User: The target is a 4Fe-4S Wbl-type domain-containing protein from Rhodococcus: MTARRSAPTVLPCSIDPQSWDIDEGSYRAGRDAQRECFQCPRLAACRAEVAKMIAAGDPPQSTIWAGVAYRHDGTAVATDRELRVYYSRVEGQRAIERGSAA

The starting binder is a nanobody, numbered sequentially along its chain: QVQLQESGGGLVQAGGSLRLSCAASRSTSPPVEENWYRQPPGMQRELVATISSNGIAYYADSVKGRFTISRDRARNTVYLQMNSLKPEDTGVYYCNALILRPGELVVNDYWGQGTQVTVSS

Predicted structure:
Amino acid sequence: MTARRSAPTVLPCSIDPQSWDIDEGSYRAGRDAQRECFQCPRLAACRAEVAKMIAAGDPPQSTIWAGVAYRHDGTAVATDRELRVYYSRVEGQRAIERGSAA
Amino acid sequence: QVQLQESGGGLVQAGGSLRLSCAASRSTSPPVEENWYRQPPGMQRELVATISSNGIAYYADSVKGRFTISRDRARNTVYLQMNSLKPEDTGVYYCNALILRPGELVVNDYWGQGTQVTVSS
């Protein structure tokens, strides 16, 4: 379900918040979350909120806000190539942890 | 580079109507979002209306029910129909487009130069 209806009361990020956490999800889930943000009627408001956070020296960390993925140090993942590299590392680390957890 | 040009501003009596237009130069990427902002005299620029890539609109509470944002993709033009205008609606109105270029995951903001709207009592 998309947030395209003229009066949506439930936002996609509130339904599946794990897809907005870039340390927990997959590349595909992250790209889908970004696309949902760009279709969201609250995008401009979310962008304004992020700008306030950044100006205060407290950028988003390890999450997607307003369609932009932020690393744990608060830097934006600006390109698709960088995002693929990021998720490759996250997925690889989880596989190592899974393999050693037995 | 995308250039935006607003038109349709002017002087109007309270209760009147104006229709603002924002024409975009040719772009290879359609905007992910298009917005109207306004800057009242002596105040900061504020969001007035939003239209998403899917056509869903959002309005500031102060204009809800009186203003309508719409888009004509064939003409690369966004409109703001402003009805029941009040002196408080006076300000410079700016259009804004958020464009995501191929391969990039952060949007680029594009702004027009603004058009003056003055609502007399």

Where does it sit?

Advisor: It covers the target's helical residues Phe38, Gln39, Leu43, Ala44 and Arg47, the loop residue Pro41, and a second patch from Ala78 to Leu83. The binder's CDR1 meets Phe38, Leu43 and Ala44, CDR2 meets Gln39 and Pro41, and CDR3 reaches Phe38, Arg47 and the second patch. All structures and binding effects here come from computer prediction, not from experiments.

User: Does changing the binder's serine 52 to valine weaken binding?

Advisor: No, predicted binding is stronger. This CDR2 position only grazes the target's Phe38 and Gln39 with either residue, so the contacts don't explain the gain, though a nonpolar side chain may suit the edge of an aromatic ring. This mutant becomes the parent sequence, the design the next swap is made on and compared with.

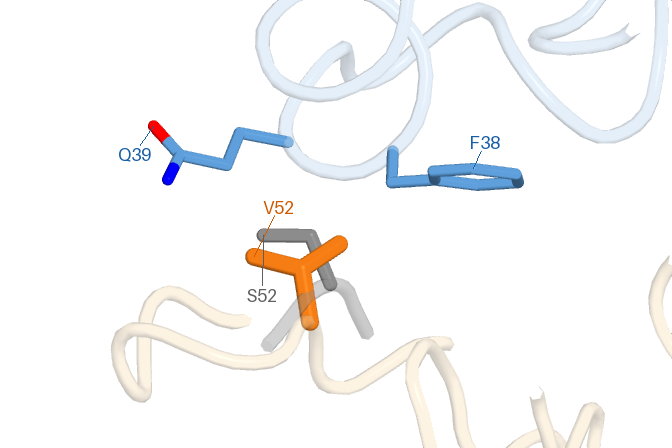
Serine 52 to valine beside the target's Phe38 and Gln39, with the old side chain gray, the new one orange and target residues blue. These views use one predicted model apiece and draw its polar contacts as dashes; only those that persist from model to model count as bonds in the text.

User: Suppose valine 106 goes to leucine. Is that an upgrade?

Advisor: Yes, a predicted upgrade. Both residues rest against the target's Val68 and Ala78, and the longer leucine probably fills that hydrophobic spot better. The binder's Leu105 also gains packing on Ala78, and its Tyr58 gains a hydrogen bond to the target's Gln39 backbone. Leu106 is kept.

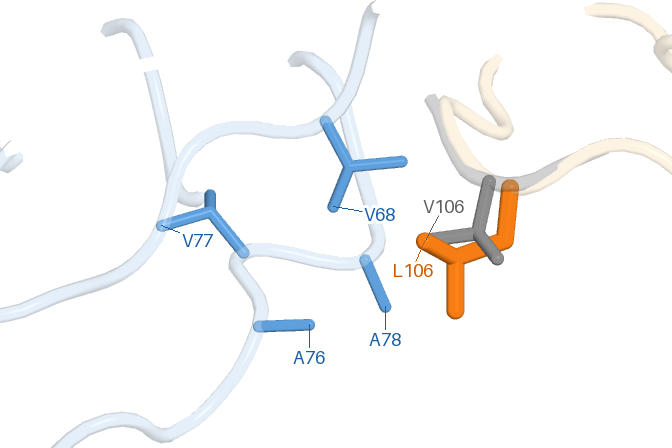
Valine 106 to leucine, with the target's Val68, Ala76, Val77 and Ala78.

User: Do leucine 98 to glutamine and valine 107 to leucine, together, leave affinity intact?

Advisor: Predicted affinity actually increases. In CDR3, position 98 still lies against the target's Arg47 and position 107 against Phe38, but the pose shifts. The binder's Glu33 gains a salt bridge to Arg47, plus packing and a backbone hydrogen bond at Ala44, while its Asp109 loses a salt bridge to Arg47 and Tyr58 loses its new hydrogen bond. Glutamine plausibly suits a charged neighbor and leucine an aromatic one, but neither swap can be credited alone. Both join the parent sequence.

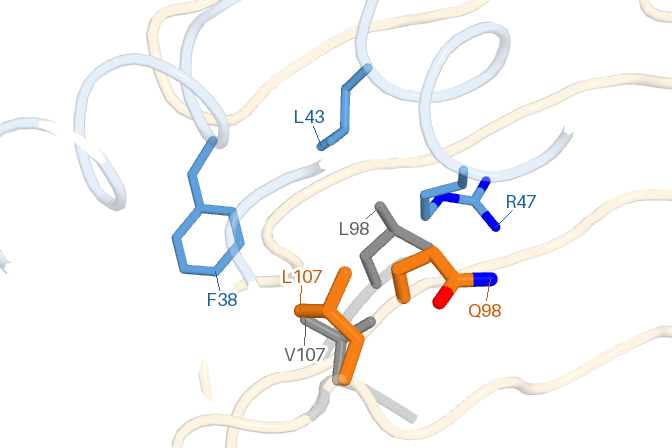
Leucine 98 to glutamine and valine 107 to leucine, with the target's Phe38, Leu43 and Arg47.

User: Is the glycine 103 to asparagine mutant going to bind worse?

Advisor: Yes, the model expects worse binding. The backbone hydrogen bond to the target's Asp80 survives, so the contacts don't show why. Glycine may let this CDR3 turn bend more comfortably, and it stays.

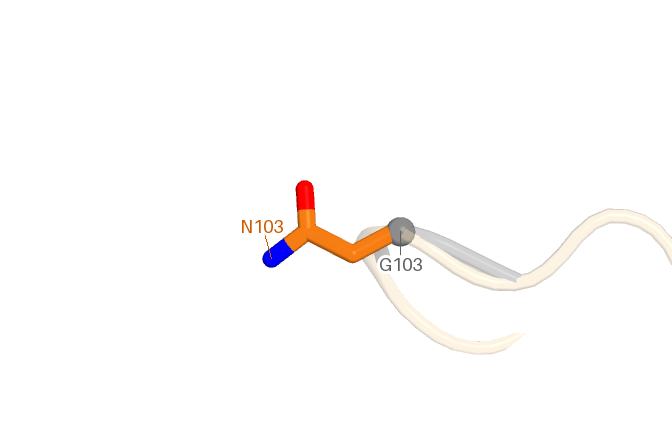
Glycine 103 to asparagine, with no target residue close enough to draw.

User: Does leucine 106 to tryptophan gain or lose affinity?

Advisor: It loses a great deal of predicted affinity. Leucine nestles against the target's Val68 and Ala78, whereas the mutant cannot be placed reliably on the target. The indole ring is probably too bulky for a spot that accepts valine and leucine. Leu106 stays.

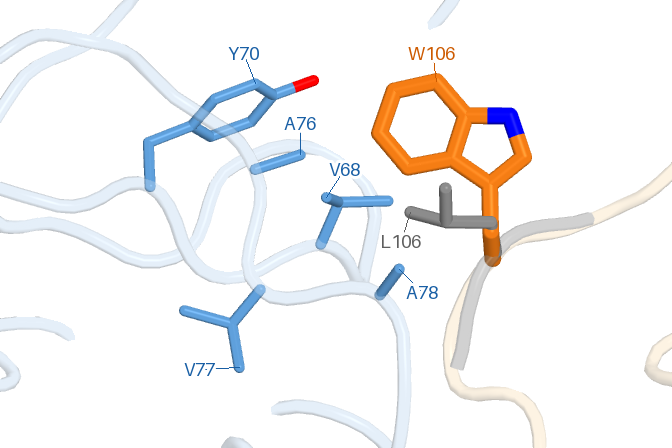
Leucine 106 to tryptophan, with the target's Val68, Tyr70, Ala76, Val77 and Ala78.

User: Does asparagine 35 to aspartate improve affinity?

Advisor: No, predicted affinity drops sharply. Asn35, in CDR1, skims the target's Ala44 and Arg47, while aspartate makes no lasting contact. The pose shifts, and the binder's Glu33 loses its hold on those two residues, although Gln98, Leu107 and Asp109 gain contacts with Arg47. A partly buried charge may be costly here, even near an arginine. The swap is dropped.

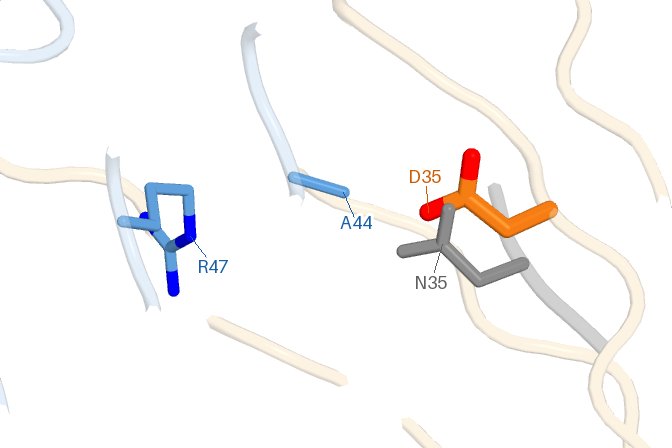
Asparagine 35 to aspartate, with the target's Ala44 and Arg47.

User: Does glutamine 98 to phenylalanine make a weaker binder?

Advisor: Yes, it is predicted to be weaker. The ring still lies against the target's Arg47, but the binder's Glu33 and framework Leu47 lose their contacts with the target's Ala44. A rigid ring may crowd this area more than glutamine or leucine does. Gln98 remains.

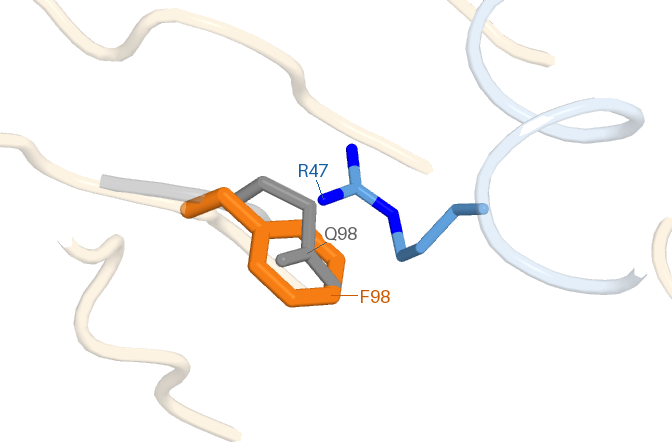
Glutamine 98 to phenylalanine, beside the target's Arg47.

User: Would leucine 105 to phenylalanine be an upgrade?

Advisor: No, a predicted downgrade. Leu105 hydrogen-bonds backbone to backbone with the target's Ala78 and lies against Thr79, Asp80 and Leu83. Phenylalanine keeps all this and reaches Arg31 and Gln34 too, so lost contacts aren't the explanation. Leucine's shape may simply fit better, and it stays.

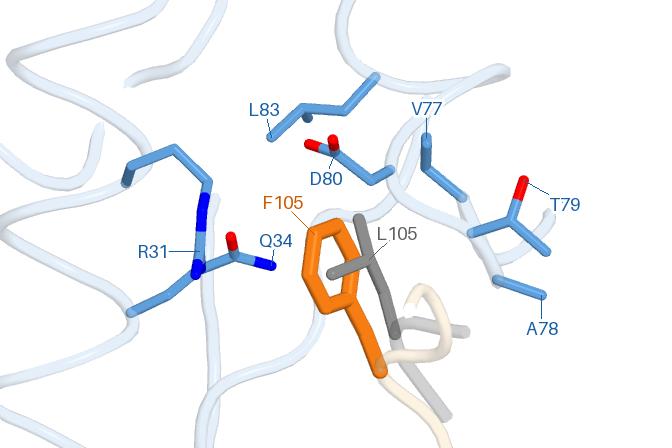
Leucine 105 to phenylalanine, with the target's Arg31, Gln34, Ala78, Thr79, Asp80 and Leu83.

User: Is affinity intact after asparagine 54 to valine plus tyrosine 59 to phenylalanine?

Advisor: No, computed affinity falls steeply. In CDR2, Asn54 sits against the target's Gln39, which valine hardly reaches, and Tyr59's faint contact with the target's Arg4 disappears. The pose also shifts. Both swaps remove polar groups near polar partners, so either could be responsible, and neither is kept.

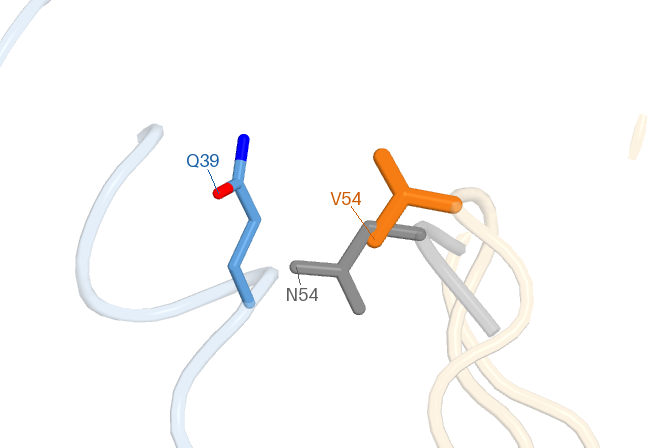
Asparagine 54 to valine, beside the target's Gln39.

User: Will alanine 57 to proline bind worse?

Advisor: No, about equally in the prediction. Ala57 has no consistent target contact, and proline only brushes the target's Pro41. This CDR2 position seems peripheral enough to tolerate a stiffer backbone. The parent sequence keeps alanine.

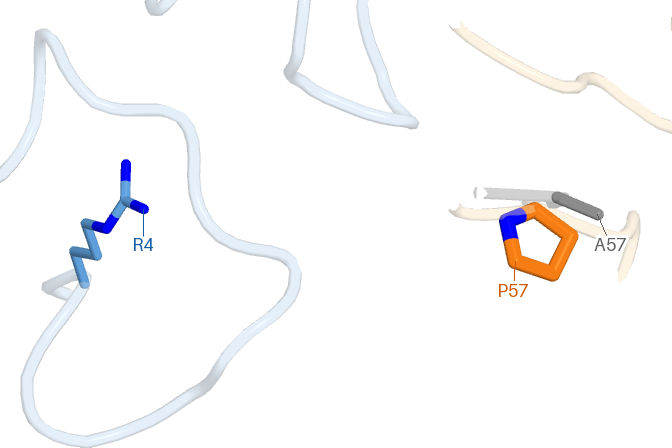
Alanine 57 to proline, with the target's Arg4.

User: Does valine 32 to alanine gain or lose affinity?

Advisor: The model predicts a large loss. Val32, in CDR1, presses on the target's Phe38, and with alanine no dependable pose emerges. That suggests the two missing methyl groups help seat the binder on the ring. Val32 stays.

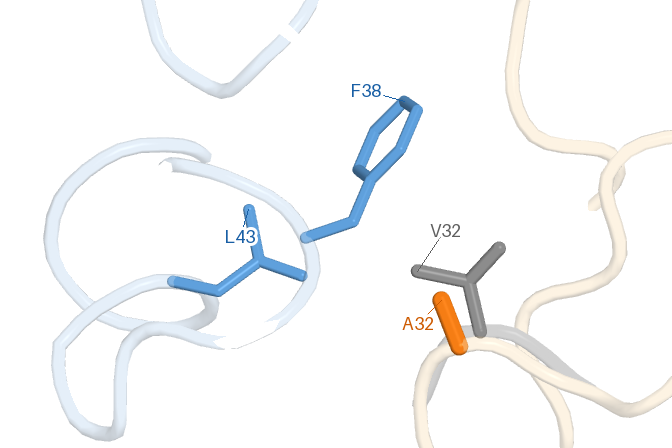
Valine 32 to alanine, with the target's Phe38 and Leu43.

User: Do alanine 57 to threonine and tyrosine 58 to tryptophan together improve affinity?

Advisor: Yes, predicted affinity improves. Tyr58 rests on the target's Pro41, while tryptophan covers Pro41 and Arg42, and Thr57 just grazes Pro41. The binder's Thr50 also gains packing on Pro41, and Gln98 and Leu107 engage the target's Arg47 as Glu33 lets go of it and Ala44. A broad ring against proline is a plausible reason, though the swaps aren't separated. Both enter the parent sequence.

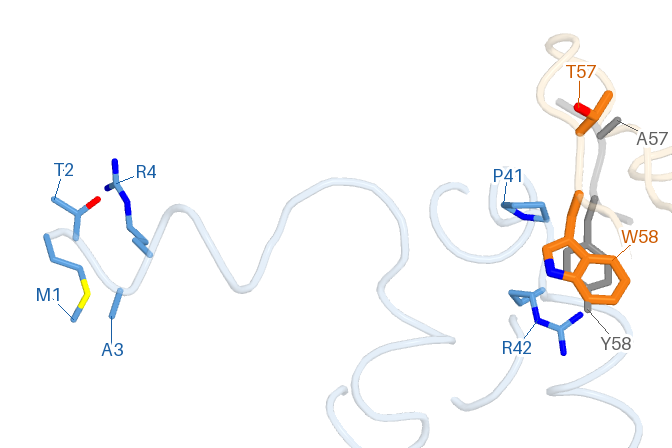
Alanine 57 to threonine and tyrosine 58 to tryptophan, with the target's Met1 to Arg4, Pro41 and Arg42.

User: Do glutamate 33 to tyrosine and leucine 105 to glutamine make a weaker binder?

Advisor: Yes, far weaker by prediction. In the parent sequence, Glu33 touches the target's Leu43, and Leu105 is tucked among Arg31, Ala78, Thr79, Asp80 and Leu83. The mutant has no trustworthy pose. Added bulk at 33 or lost hydrophobic packing at 105 could each be the cause. Both swaps are dropped.

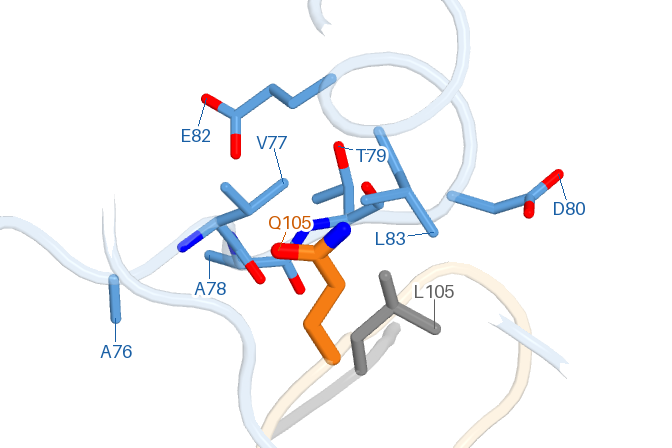
Leucine 105 to glutamine, laid onto the parent sequence's pose, with the target's Ala78, Thr79, Asp80 and Leu83.

User: Suppose leucine 106 goes to proline. Is that an upgrade?

Advisor: No, a severe predicted downgrade. Leucine's packing on the target's Val68 and Ala78 gives way to an uncertain placement of the whole binder. Proline has less reach and may distort the backbone next to Leu105's hydrogen bond with Ala78. Leu106 stays.

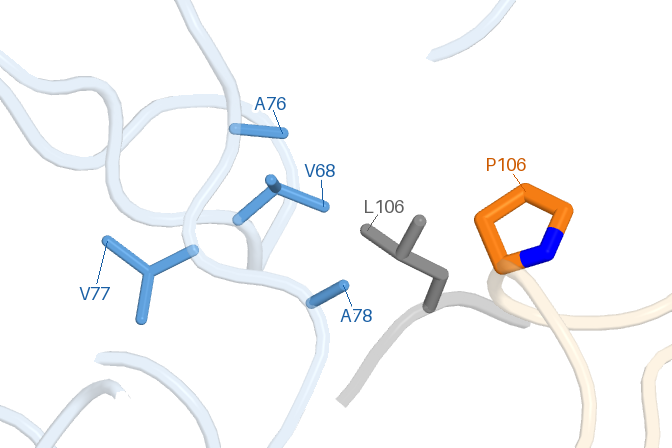
Leucine 106 to proline, laid onto the parent sequence's pose, with the target's Val68, Ala76, Val77 and Ala78.

User: Does glutamate 33 to lysine leave affinity intact?

Advisor: No, predicted affinity drops. Glutamate lies against the target's Leu43, whereas lysine hydrogen-bonds to the backbone of Phe38 and Cys40 and touches Phe38 and Gln39. Meanwhile the binder's Thr50, Val52 and Ile56 all lose their packing on the target's Pro41, which probably outweighs the new bonds. Glu33 stays.

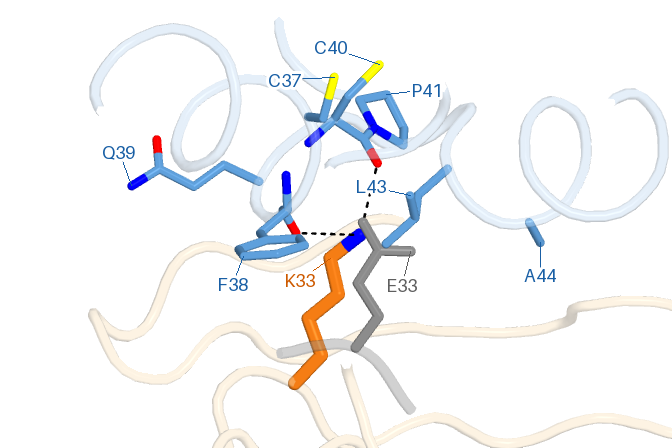
Glutamate 33 to lysine, with the target's Cys37 to Pro41, Leu43 and Ala44.

User: Is glutamate 33 to aspartate going to bind worse?

Advisor: No, the prediction is about the same. The shorter aspartate only just reaches the target's Leu43, suggesting that this contact matters little. Unlike lysine, it keeps the negative charge and spares the packing around the target's Pro41. The parent sequence is unchanged.

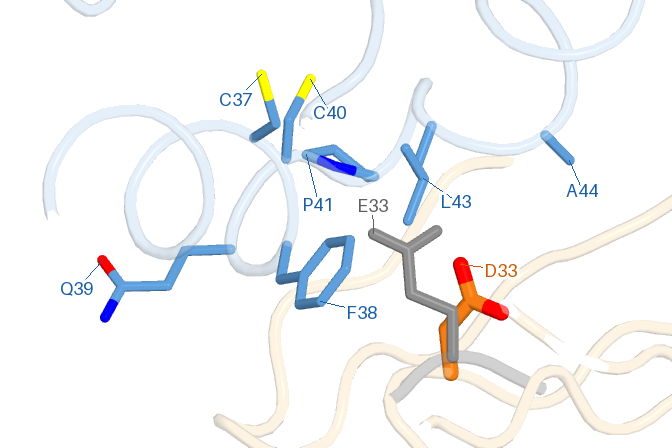
Glutamate 33 to aspartate, with the target's Cys37 to Pro41, Leu43 and Ala44.

User: Does valine 52 to asparagine with tryptophan 58 to tyrosine gain or lose affinity?

Advisor: It loses heavily in the prediction. Val52 now lies against the target's Gln39 and Pro41, and asparagine trades that for a hydrogen bond to the Gln39 backbone. Tyrosine scarcely meets Pro41, where tryptophan covers both it and Arg42, and the binder's Thr50 loses Pro41 too. The cover over that proline seems to come apart, though the blame can't be divided. Neither swap is kept.

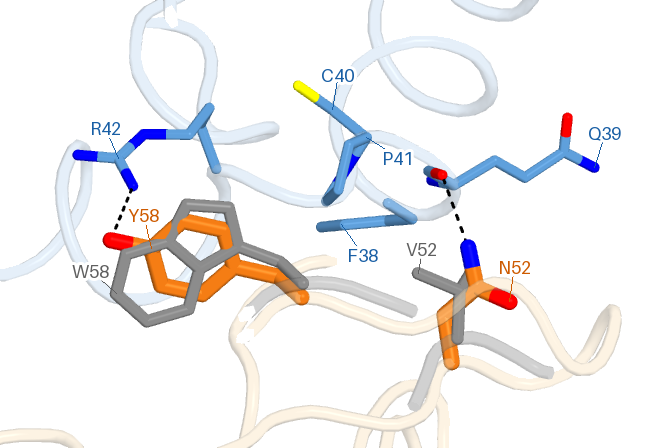
Valine 52 to asparagine and tryptophan 58 to tyrosine, with the target's Phe38 to Arg42.

User: Which design comes out best overall?

Advisor: It is the parent sequence carrying Val52, Thr57, Trp58, Gln98, Leu106 and Leu107: QVQLQESGGGLVQAGGSLRLSCAASRSTSPPVEENWYRQPPGMQRELVATIVSNGITWYADSVKGRFTISRDRARNTVYLQMNSLKPEDTGVYYCNAQILRPGELLLNDYWGQGTQVTVSS

It is predicted to bind far better than the starting nanobody, with moderate confidence in the modelled interface.

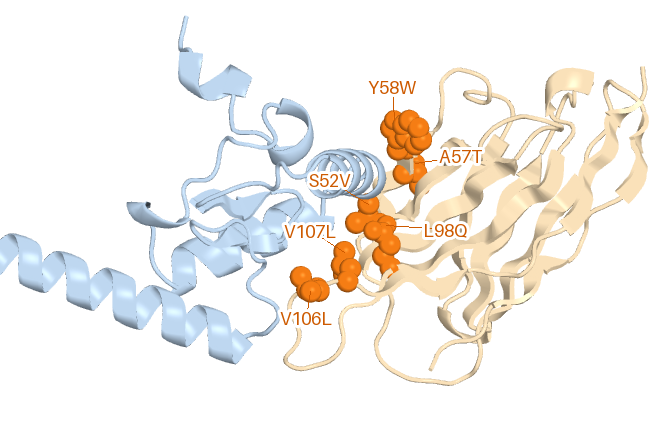
The whole final complex, with the target pale blue, the binder pale orange and side chains that differ from the start as orange spheres.

User: What does this target want from a binder?

Advisor: The predictions favor close nonpolar packing in three places. The target's Phe38 takes the binder's Val32, Leu100 and Leu107. Its Pro41 takes Thr50, Val52, Ile56 and the broad ring of Trp58. The patch around its Ala78 takes leucines at binder positions 105 and 106, with backbone hydrogen bonds from Leu105 and Gly103. The target's Arg47 has polar partners in the binder's Gln98 and Asp109, and binder position 33 accepts either acidic residue.

The predictions disfavor aromatic rings at binder positions 98, 105 and 106, proline at 106, alanine at 32, lysine at 33, aspartate at 35 and asparagine at 103. They also argue against giving up packing on the target's Pro41 in exchange for new hydrogen bonds.